# Building a Minibinder Against an Lrp/AsnC Family Regulator, Mutation by Mutation

The target is a bacterial Lrp/AsnC family transcriptional regulator.

Target sequence: MPELDASDLAILARLQRDGRIANVDLAEEVSLSPSATLRRTKAMEAQGLISGYRAELDREQLGLELTVFIELTVSGHSRQSARELEEGLTAIPYVVAVHLVSGDADFLVEAVVPSLAVYEEVLLDRVLAIEPVSAARSIFVLRSALTRGPLPLEHLQPPTRPGGARKAHPGS

Starting binder, 65 residues: MKLEIDAENATREEVIAAFREVLNGASKYSDETIDRLADLIERHGIKSAELEPGPDGALAYTLRR

Structure prediction before any mutation:
Amino acid sequence: MPELDASDLAILARLQRDGRIANVDLAEEVSLSPSATLRRTKAMEAQGLISGYRAELDREQLGLELTVFIELTVSGHSRQSARELEEGLTAIPYVVAVHLVSGDADFLVEAVVPSLAVYEEVLLDRVLAIEPVSAARSIFVLRSALTRGPLPLEHLQPPTRPGGARKAHPGS
Amino acid sequence: MKLEIDAENATREEVIAAFREVLNGASKYSDETIDRLADLIERHGIKSAELEPGPDGALAYTLRR
Repeated sequence: MPELDASDLAILARLQRDGRIANVDLAEEVSLSPSATLRRTKAMEAQGLISGYRAELDREQLGLELTVFIELTVSGHSRQSARELEEGLTAIPYVVAVHLVSGDADFLVEAVVPSLAVYEEVLLDRVLAIEPVSAARSIFVLRSALTRGPLPLEHLQPPTRPGGARKAHPGS
Repeated sequence: MKLEIDAENATREEVIAAFREVLNGASKYSDETIDRLADLIERHGIKSAELEPGPDGALAYTLRR
């Protein structure tokens, strides 16, 4: 169970919005020294709480004009090879997410492709070639309002403390 | 309107005609799109297809082996 204080949560929230923020600017925003901020950040990286940093790319500028969700049904006697299916799905170009789901479908796949022709000729053709796949339902996204939002941290907020604010001290 | 196609007992031309009836109502899908779906149906032994029209010609489709 990680013990995260309000400063740790503020660091996480800011880094989710800008992973390239300079440490001195981050420290100013969370009201810590740069050395304390760096130490906390490095500790959360070492613990795996911060699992990585990635560039966020603009789909439109890259010509990735179509997002498709694919609900897959697989044969029941092939459930024991679910790992092989997952490996096969993740190896298909343009697949960006693969989920084993509850409900009527067995898997939910997200693909981001430049066109309907590429989706059908490259991605869907390969999905249907996977032997345990018995049905594929293609659902085309009309508009994406939010594709990868920041993870919520509100359940980790500490209880309100009376009189916990600290005054800044002048350094001269 | 949903359209269900019994692809197991239909010729390629019958499948194409059924797709055209649904997609011509939407007016946004090319003959190339219909040909690609027919190709997938033949190549993968698809027994049934279901088309679900949406707003602005959006389409969900299900191919079942």

Every structure described here, and every gain or loss in binding, is the output of a computational model; none of it has been observed in an experiment.

## L59F and T62V

What happens if two neighbors on the binder's strand 3 change together, L59 to phenylalanine and T62 to valine? The predicted effect is negative, so the starting design remains the incumbent. The contacts give little hint why. L59 only grazes the target's S138 and F140, while F59 rests squarely against F140. At position 62, threonine and valine both lie against the target's R137. An extra aromatic contact is evidently no guarantee of a better prediction.

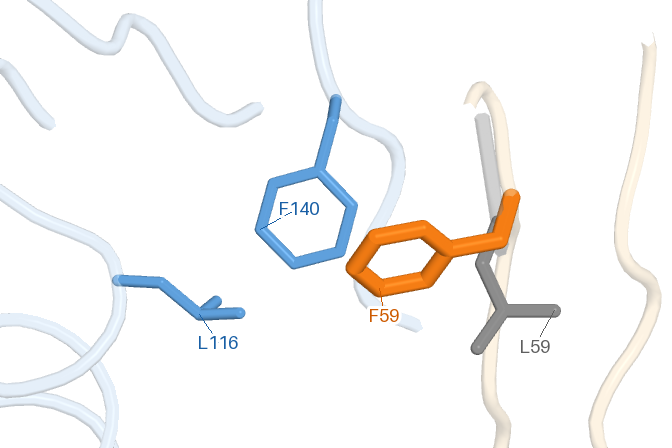
L59F beside the target's L116 and F140, with the old side chain in gray, the new one in orange and the target's residues in blue. Throughout, dashed lines are the polar contacts of just the one model drawn; the text follows the consensus of the predictions, so the two can differ.

## R36H, R43Y, L59Y and L63Y

Can the binder take four new aromatic side chains at once, R36H and R43Y on helix 2 plus L59Y and L63Y on strand 3? Together they are predicted to be strongly deleterious, and the incumbent stays. The model no longer settles on a placement for the binder, so there are no new contacts to read. At stake are two salt bridges, from R36 to the target's E120 and from R43 to its D125, and the backbone hydrogen bond between L63 and the target's A136. A likely contributor is the loss of two full positive charges facing an acidic surface.

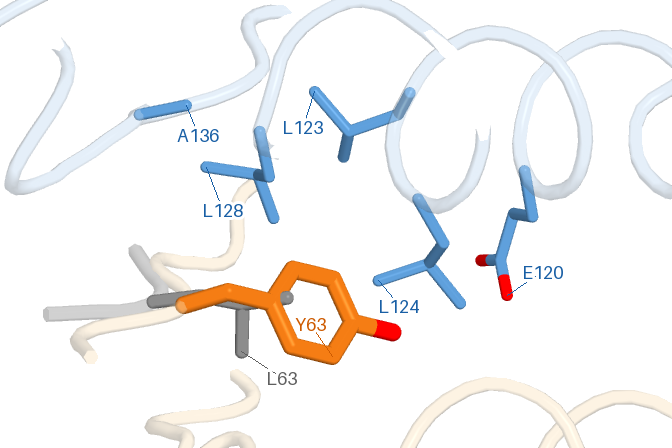
L63Y near the target's E120, L123, L124, L128 and A136.

## Y29F, L37H, L59D and A60Q

Does the interface accept more polar side chains, with L37H on helix 2 and L59D and A60Q on strand 3, alongside Y29F in the loop before helix 2? Predicted affinity is far lower, and the incumbent is unchanged. Again no reliable placement emerges. In the incumbent, Y29 lies against the target's L116, L37 against E120 and A60 against I139, while L59 makes only light contact. One plausible reason is that A60Q sets a longer, polar side chain against the greasy I139, though four simultaneous mutations leave the blame shared.

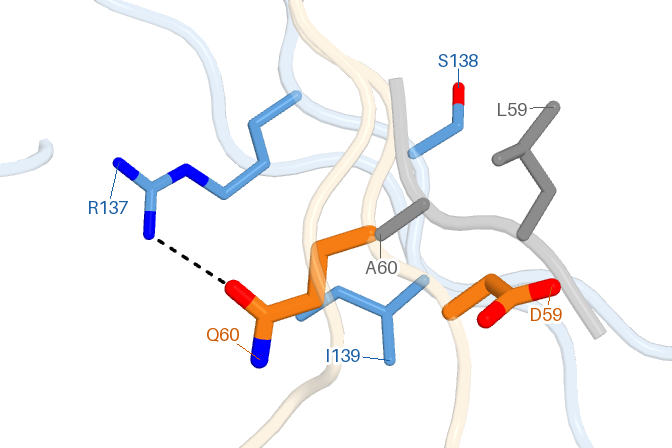
A60Q and L59D near the target's R137, S138 and I139.

## R36E, L37D, L40R and Y61L

What if helix 2 has its charges rearranged through R36E, L37D and L40R, while Y61 on strand 3 becomes leucine? The set is predicted to be heavily deleterious, and the incumbent holds. The binder's position can't be modelled with confidence. R36 normally pairs with the target's E120 and covers A117 and E121; L37 also touches E120, and L40 sits over E120, L124 and D125. Y61 reaches E120, L124, S138 and F140. The simplest inference is charge repulsion: R36E and L37D bring new acids toward a target surface that is already acidic.

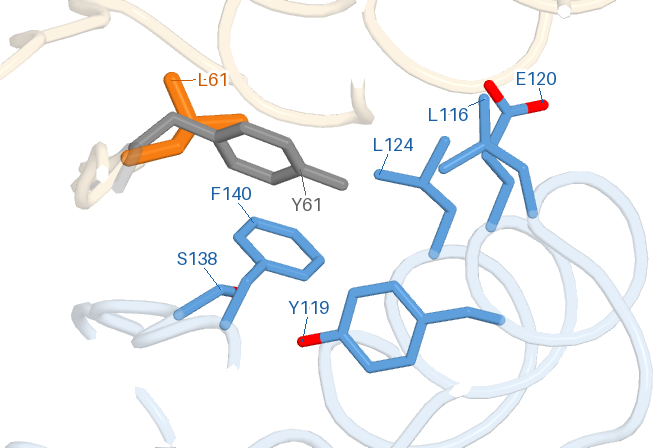
Y61L near the target's L116, Y119, E120, L124, S138 and F140.

## E52K, A60S, Y61F and T62V

Can E52 on strand 2 switch its charge to lysine while strand 3 takes A60S, Y61F and T62V? The predicted effect is strongly negative, so nothing carries forward. No trustworthy pose comes back. E52 forms a salt bridge with the target's R137 in the incumbent, and E52K would place a positive charge near that arginine, so repulsion probably plays a part. The other three positions lie against I139, the L124, S138 and F140 patch, and R137 respectively, and this trial can't separate their effects.

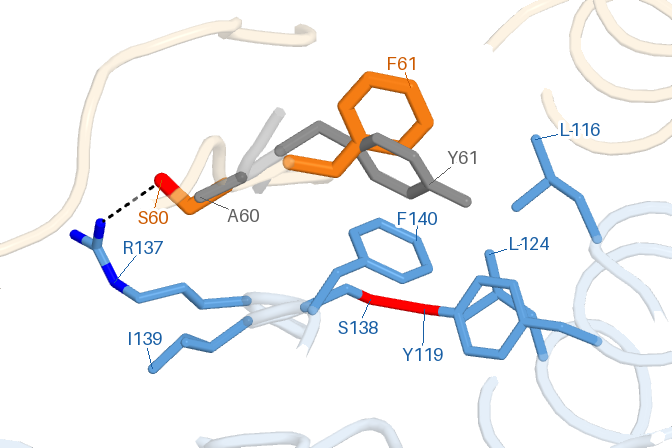
Y61F and A60S near the target's L116, Y119, L124, R137, S138, I139 and F140.

## E52I and R64K

If E52 is made neutral rather than positive, with E52I, and strand 3 takes the conservative R64K, does the design cope? It is predicted to be worse, though not drastically, and the incumbent stays. This time the pose is readable. I52 only brushes the target's R137, where E52 had a salt bridge. K64 lies against the target's A135 just as R64 did. The lost charge pair is the likeliest reason, since isoleucine offers R137 nothing ionic.

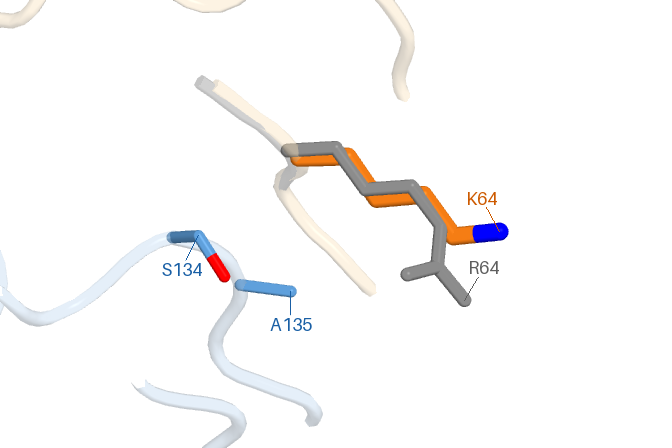
R64K beside the target's S134 and A135.

## K28E and L59Y

What do K28E, in the loop before helix 2, and L59Y, on strand 3, do as a pair? They are predicted to be beneficial, and this design becomes the incumbent. The contacts don't explain it well. Position 28 has no steady contact before or after, and Y59 merely grazes the target's F140, much as L59 did. Elsewhere, L40 gains contact with the target's L128 while Y29 loses its hold on L116. Neither mutation can be credited on its own.

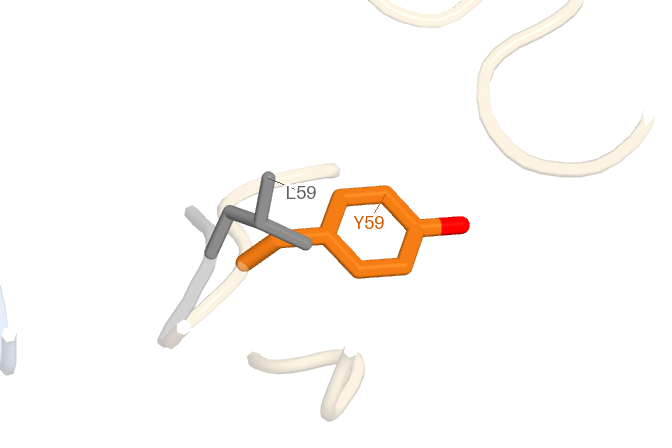
L59Y, with no target residue close enough to be drawn.

## H44F, Y61F, T62V and L63P

Can the new incumbent absorb H44F on helix 2 together with Y61F, T62V and L63P on strand 3? Predicted affinity is far lower, and the incumbent stands. Confidence in the binding pose collapses. H44 has been hydrogen bonding to the target's D125, both side chain and backbone, and touching L128 and A129. Y61 and L63 have each held a backbone hydrogen bond, to S138 and A136. Proline is a poor fit inside a strand, so L63P may well disturb this edge, but H44F also gives up polar contacts.

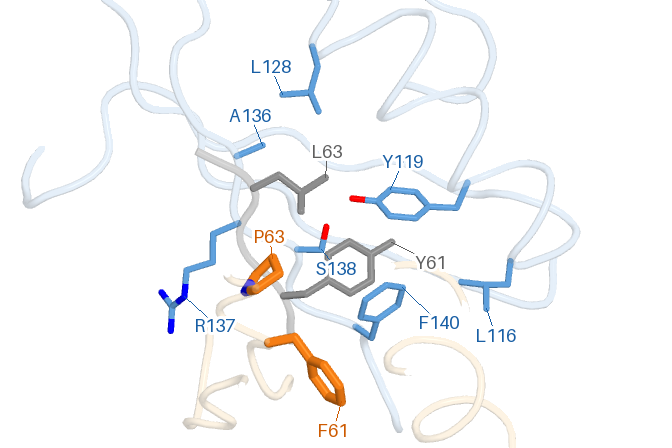
Y61F and L63P near the target's L116, Y119, L128, A136, R137, S138 and F140.

## E21R and Y29F

Do mutations away from the contacts matter, here E21R on helix 1 and Y29F in the loop before helix 2? They are predicted to be deleterious to a moderate degree, and the incumbent is kept. Neither position has a steady target contact before or after the change. The contacts therefore offer no explanation, and the pair doesn't show which mutation is responsible.

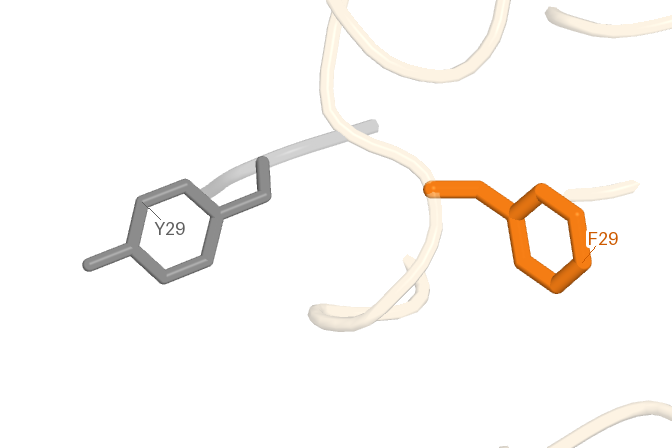
Y29F, with the old binder laid onto the new pose and no target residue close enough to be drawn.

## T33D, Y61F, T62V and L63P

What if the strand 3 trio Y61F, T62V and L63P returns, now with T33D on helix 2 in place of the histidine change? The combination is predicted to be strongly deleterious, leaving the incumbent in place. The model again finds no placement it trusts. T33 has only light contact with the target's L116 and E120. An aspartate there would face E120 with a like charge, which could add to whatever harm the three strand mutations do.

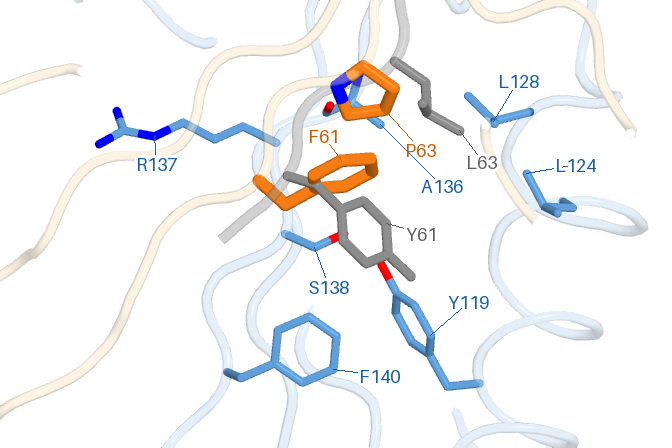
Y61F and L63P near the target's Y119, L124, L128, A136, R137, S138 and F140.

## A60L and L63I

Is strand 3 more forgiving when both replacements are greasy, A60L and L63I? The predicted effect is still strongly negative, and the incumbent survives. The modelled complex loses its definition. A60 lies against the target's I139, and L63 holds its backbone hydrogen bond with A136. Size is a reasonable suspect, because leucine needs much more room than alanine next to I139, but the trial doesn't isolate it from L63I.

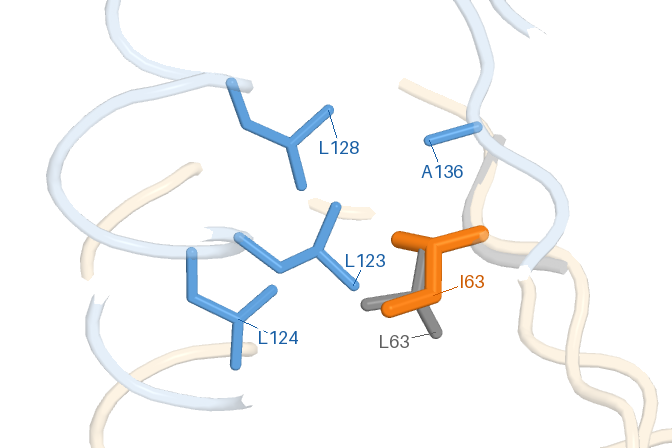
L63I near the target's L123, L124, L128 and A136.

## R43P and E52I

What becomes of the design when R43P on helix 2 and E52I on strand 2 arrive together? Predicted affinity falls sharply, and the incumbent is retained. No dependable pose remains. Both residues form salt bridges in the incumbent, R43 with the target's D125 and E52 with its R137. E52I was also present in a milder setback, so the larger drop here may owe much to proline, which tends to break helices.

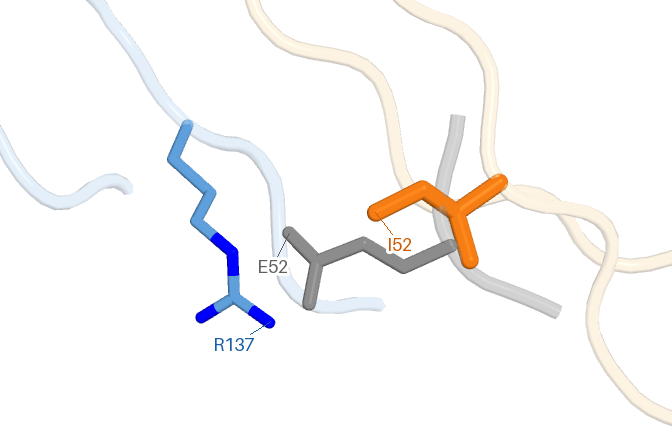
E52I beside the target's R137.

## R36N, L40A, Y59E and R64Y

Can helix 2 manage with smaller side chains, R36N and L40A, while strand 3 takes Y59E and R64Y? The set is predicted to be deleterious, if not severely, so the incumbent remains. N36 still touches the target's E120 but has no salt bridge, and it leaves A117 and E121. A40 barely reaches L128, where L40 covered L124, D125 and L128. There are gains too: E59 forms a backbone hydrogen bond with F140 and meets L142, Y29 returns to L116, T33 reaches A117, and Y64 stays on A135. The binder's E32, however, ends up near the target's E121. The lost charge and bulk on helix 2 probably outweigh the gains.

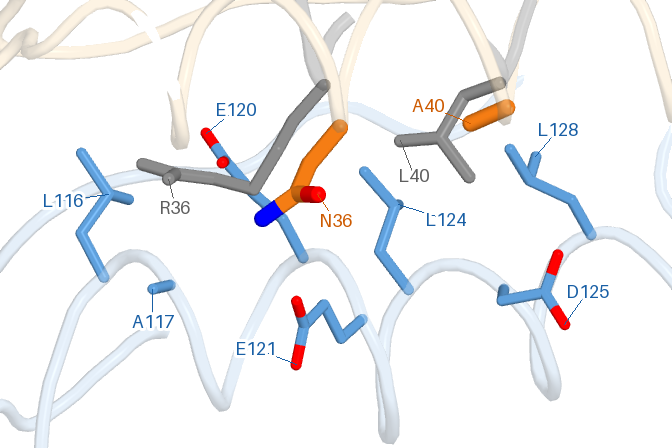
R36N and L40A near the target's L116, A117, E120, E121, L124, D125 and L128.

## L3K, A26V, Y29F and T33S

How does the design respond to L3K on strand 1, A26V and Y29F in loops, and T33S on helix 2? The predicted effect is positive, and all four mutations pass into the incumbent. Positions 3 and 26 have no steady target contact either way. F29 now sits against the target's L116 and F140, where Y29 had no lasting contact. S33 forms a hydrogen bond with E120, where T33 made only light contact. A small polar side chain suits an acidic neighbor, which may help, but the four changes aren't separated.

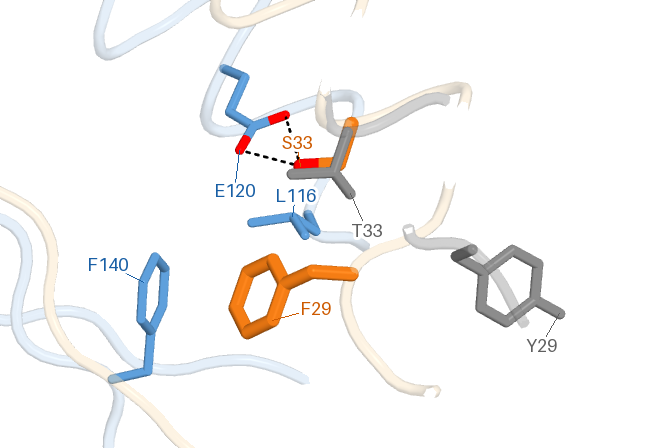
T33S and Y29F near the target's L116, E120 and F140.

## A49I, P53R, P55E and G57D

What do four changes around strand 2 do, with A49I, P53R and P55E on the strand and G57D in the loop after it? They are predicted to be beneficial, and the incumbent takes on all four. Few of them touch the target. P55 gives up its contact with L142, and D57 only skims that residue. Elsewhere, Y59 now rests firmly on F140, L40 touches E120, and R65 adds a side-chain hydrogen bond to the backbone of I130. Meanwhile L40 leaves L128, A58 leaves L142, and Y61 loses its hydrogen bond to E120. These mixed shifts don't clearly account for the gain.

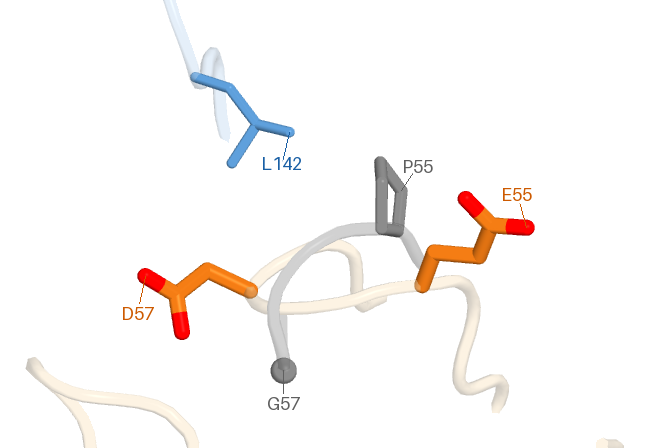
P55E and G57D beside the target's L142.

## E28W, R36K, L37Y and L40G

Could larger aromatics, E28W before helix 2 and L37Y on it, make up for R36K and L40G? The combination is predicted to be strongly deleterious, and the incumbent stays. W28 does settle on the target's L116, and Y37 touches both E120 and L124. But K36 has only light contacts and no salt bridge, and G40 barely meets L124. H44 loses its contacts with D125, hydrogen bonding to the backbone of L124 instead, and Y61 picks up L123. Glycine leaves no side chain to fill the space L40 occupied, a probable part of the loss.

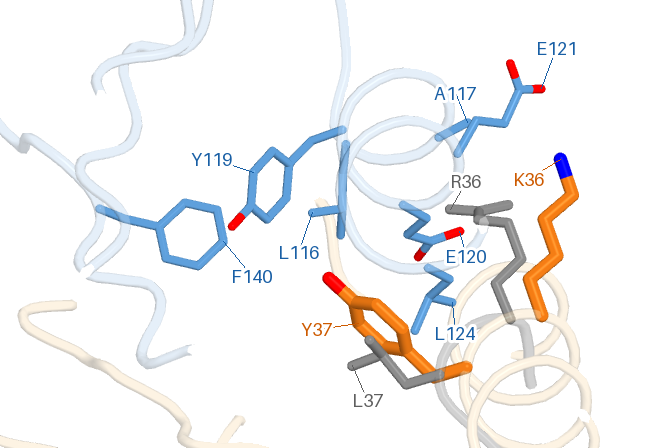
R36K and L37Y near the target's L116, A117, Y119, E120, E121, L124 and F140.

## L37K, H44G, L63V and R65I

Does a new charge at L37K compensate for H44G on helix 2, L63V on strand 3 and R65I at the binder's end? It does not: predicted affinity is far lower, and the incumbent is unchanged. K37 gains a salt bridge with the target's E120, and V63 keeps its backbone bond to A136 while touching L128. G44, though, has no steady contact at all. I65 keeps its backbone hydrogen bond with S134 but loses the side-chain hydrogen bonds to the backbones of L128, I130, E131 and V133. L40 also leaves D125, and Y61 leaves L124. The loss of so many polar contacts is the likeliest cause.

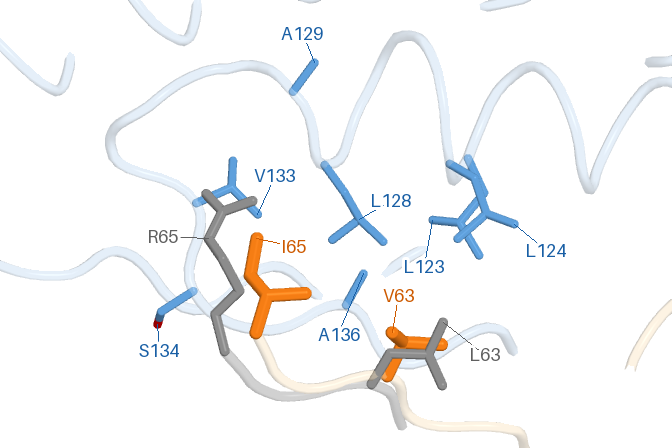
R65I and L63V near the target's L123, L124, L128, A129, V133, S134 and A136.

## L37F and D57F

What if two phenylalanines go in, L37F on helix 2 and D57F in the loop before strand 3? The pair is predicted to be strongly deleterious, and the incumbent holds. Yet the contacts look almost untouched. F37 still lies against the target's E120, F57 still skims L142, and F29 even regains L116. Nothing in this picture explains so large a drop, which is a useful reminder that contact lists are incomplete evidence.

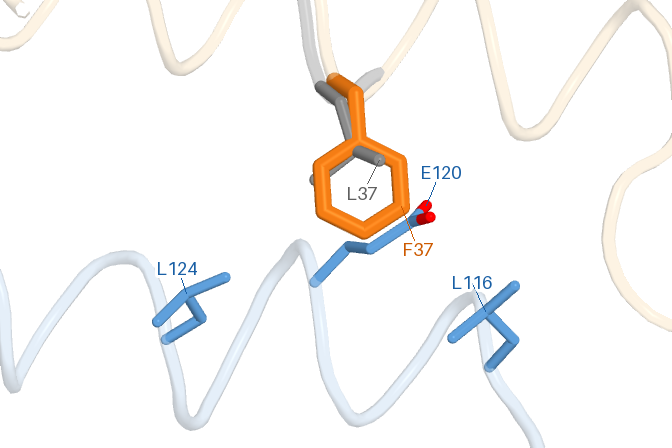
L37F near the target's L116, E120 and L124.

## R36F and Y59F

Can an aromatic ring replace the arginine at R36F, with Y59F alongside on strand 3? The mutations are predicted to be moderately deleterious, and the incumbent remains. F36 touches the target's E120 and E121 but has no salt bridge and leaves A117. F59 stays on F140 as Y59 did. F29 regains L116, and H44 adds a hydrogen bond to the backbone of L128 while easing off D125. The lost positive charge beside two acids is the most likely reason.

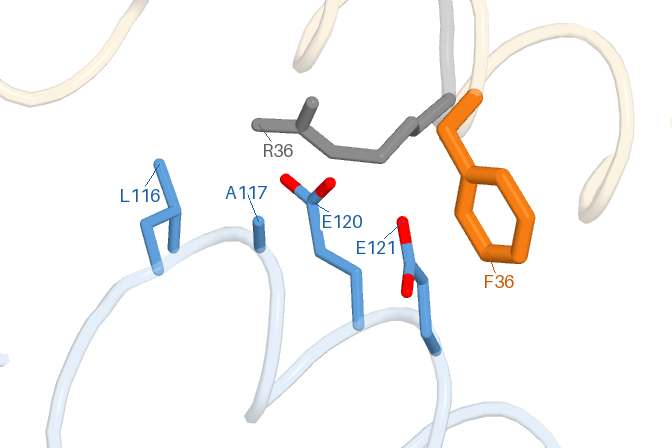
R36F near the target's L116, A117, E120 and E121.

## The best design overall

The best design is the incumbent that came out of the strand 2 trial. It carries K28E and L59Y, then L3K, A26V, Y29F and T33S, then A49I, P53R, P55E and G57D. Its predicted affinity is far higher than the starting design's, and its modelled interface is confident.

Best design: MKKEIDAENATREEVIAAFREVLNGVSEFSDESIDRLADLIERHGIKSIELERGEDDAYAYTLRR

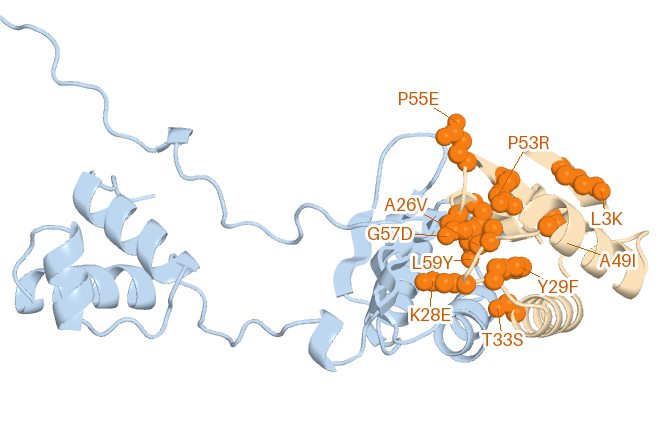
The whole final complex, with the target in pale blue, the binder in pale orange, and side chains that differ from the start as orange spheres.

## What this target wants from a binder

The predictions favor a helix that brings positive charge to the target's acidic patch. R36 pairs with E120 and R43 with D125, and no replacement tried at either position is in a design that improves. Even R36K, which keeps the charge, loses the salt bridge, although it was tested in company. New acids facing E120 look risky, while a small polar residue such as S33 appears welcome there.

Between those arginines, the helix seems to want leucine at 37 and 40. L40 spans E120, L124 and D125, and the smaller or charged versions all come with losses. L37 is harder to explain, since lysine and phenylalanine keep contact with E120 and still belong to poor designs. H44 is best left alone: its hydrogen bonds to D125 disappear with glycine, and phenylalanine can't replace them.

On strand 3, the predictions favor keeping A60, Y61 and L63, which lie along the target's I139, S138 and A136. Every design that changes one of them does far worse, though always with other mutations present. Small size probably matters at 60, but even serine is in a failed set. The hydroxyl of Y61 shouldn't be overvalued, because the best design does without its bond to E120. Y59 is a reasonable choice against F140, and swapping it for phenylalanine brings no predicted gain.

At the edges, an acid at 52 suits the target's R137, and both lysine and isoleucine there accompany losses. R65 earns its place by hydrogen bonding to several backbone positions between L128 and V133. T62 and R64 have no better substitute among those tried.

Finally, the gains all come from grouped mutations, many of them at positions with little or no target contact. The predictions favor leaving the central contacts intact and exploring around them, without assuming that any single change in those groups is the one that helps.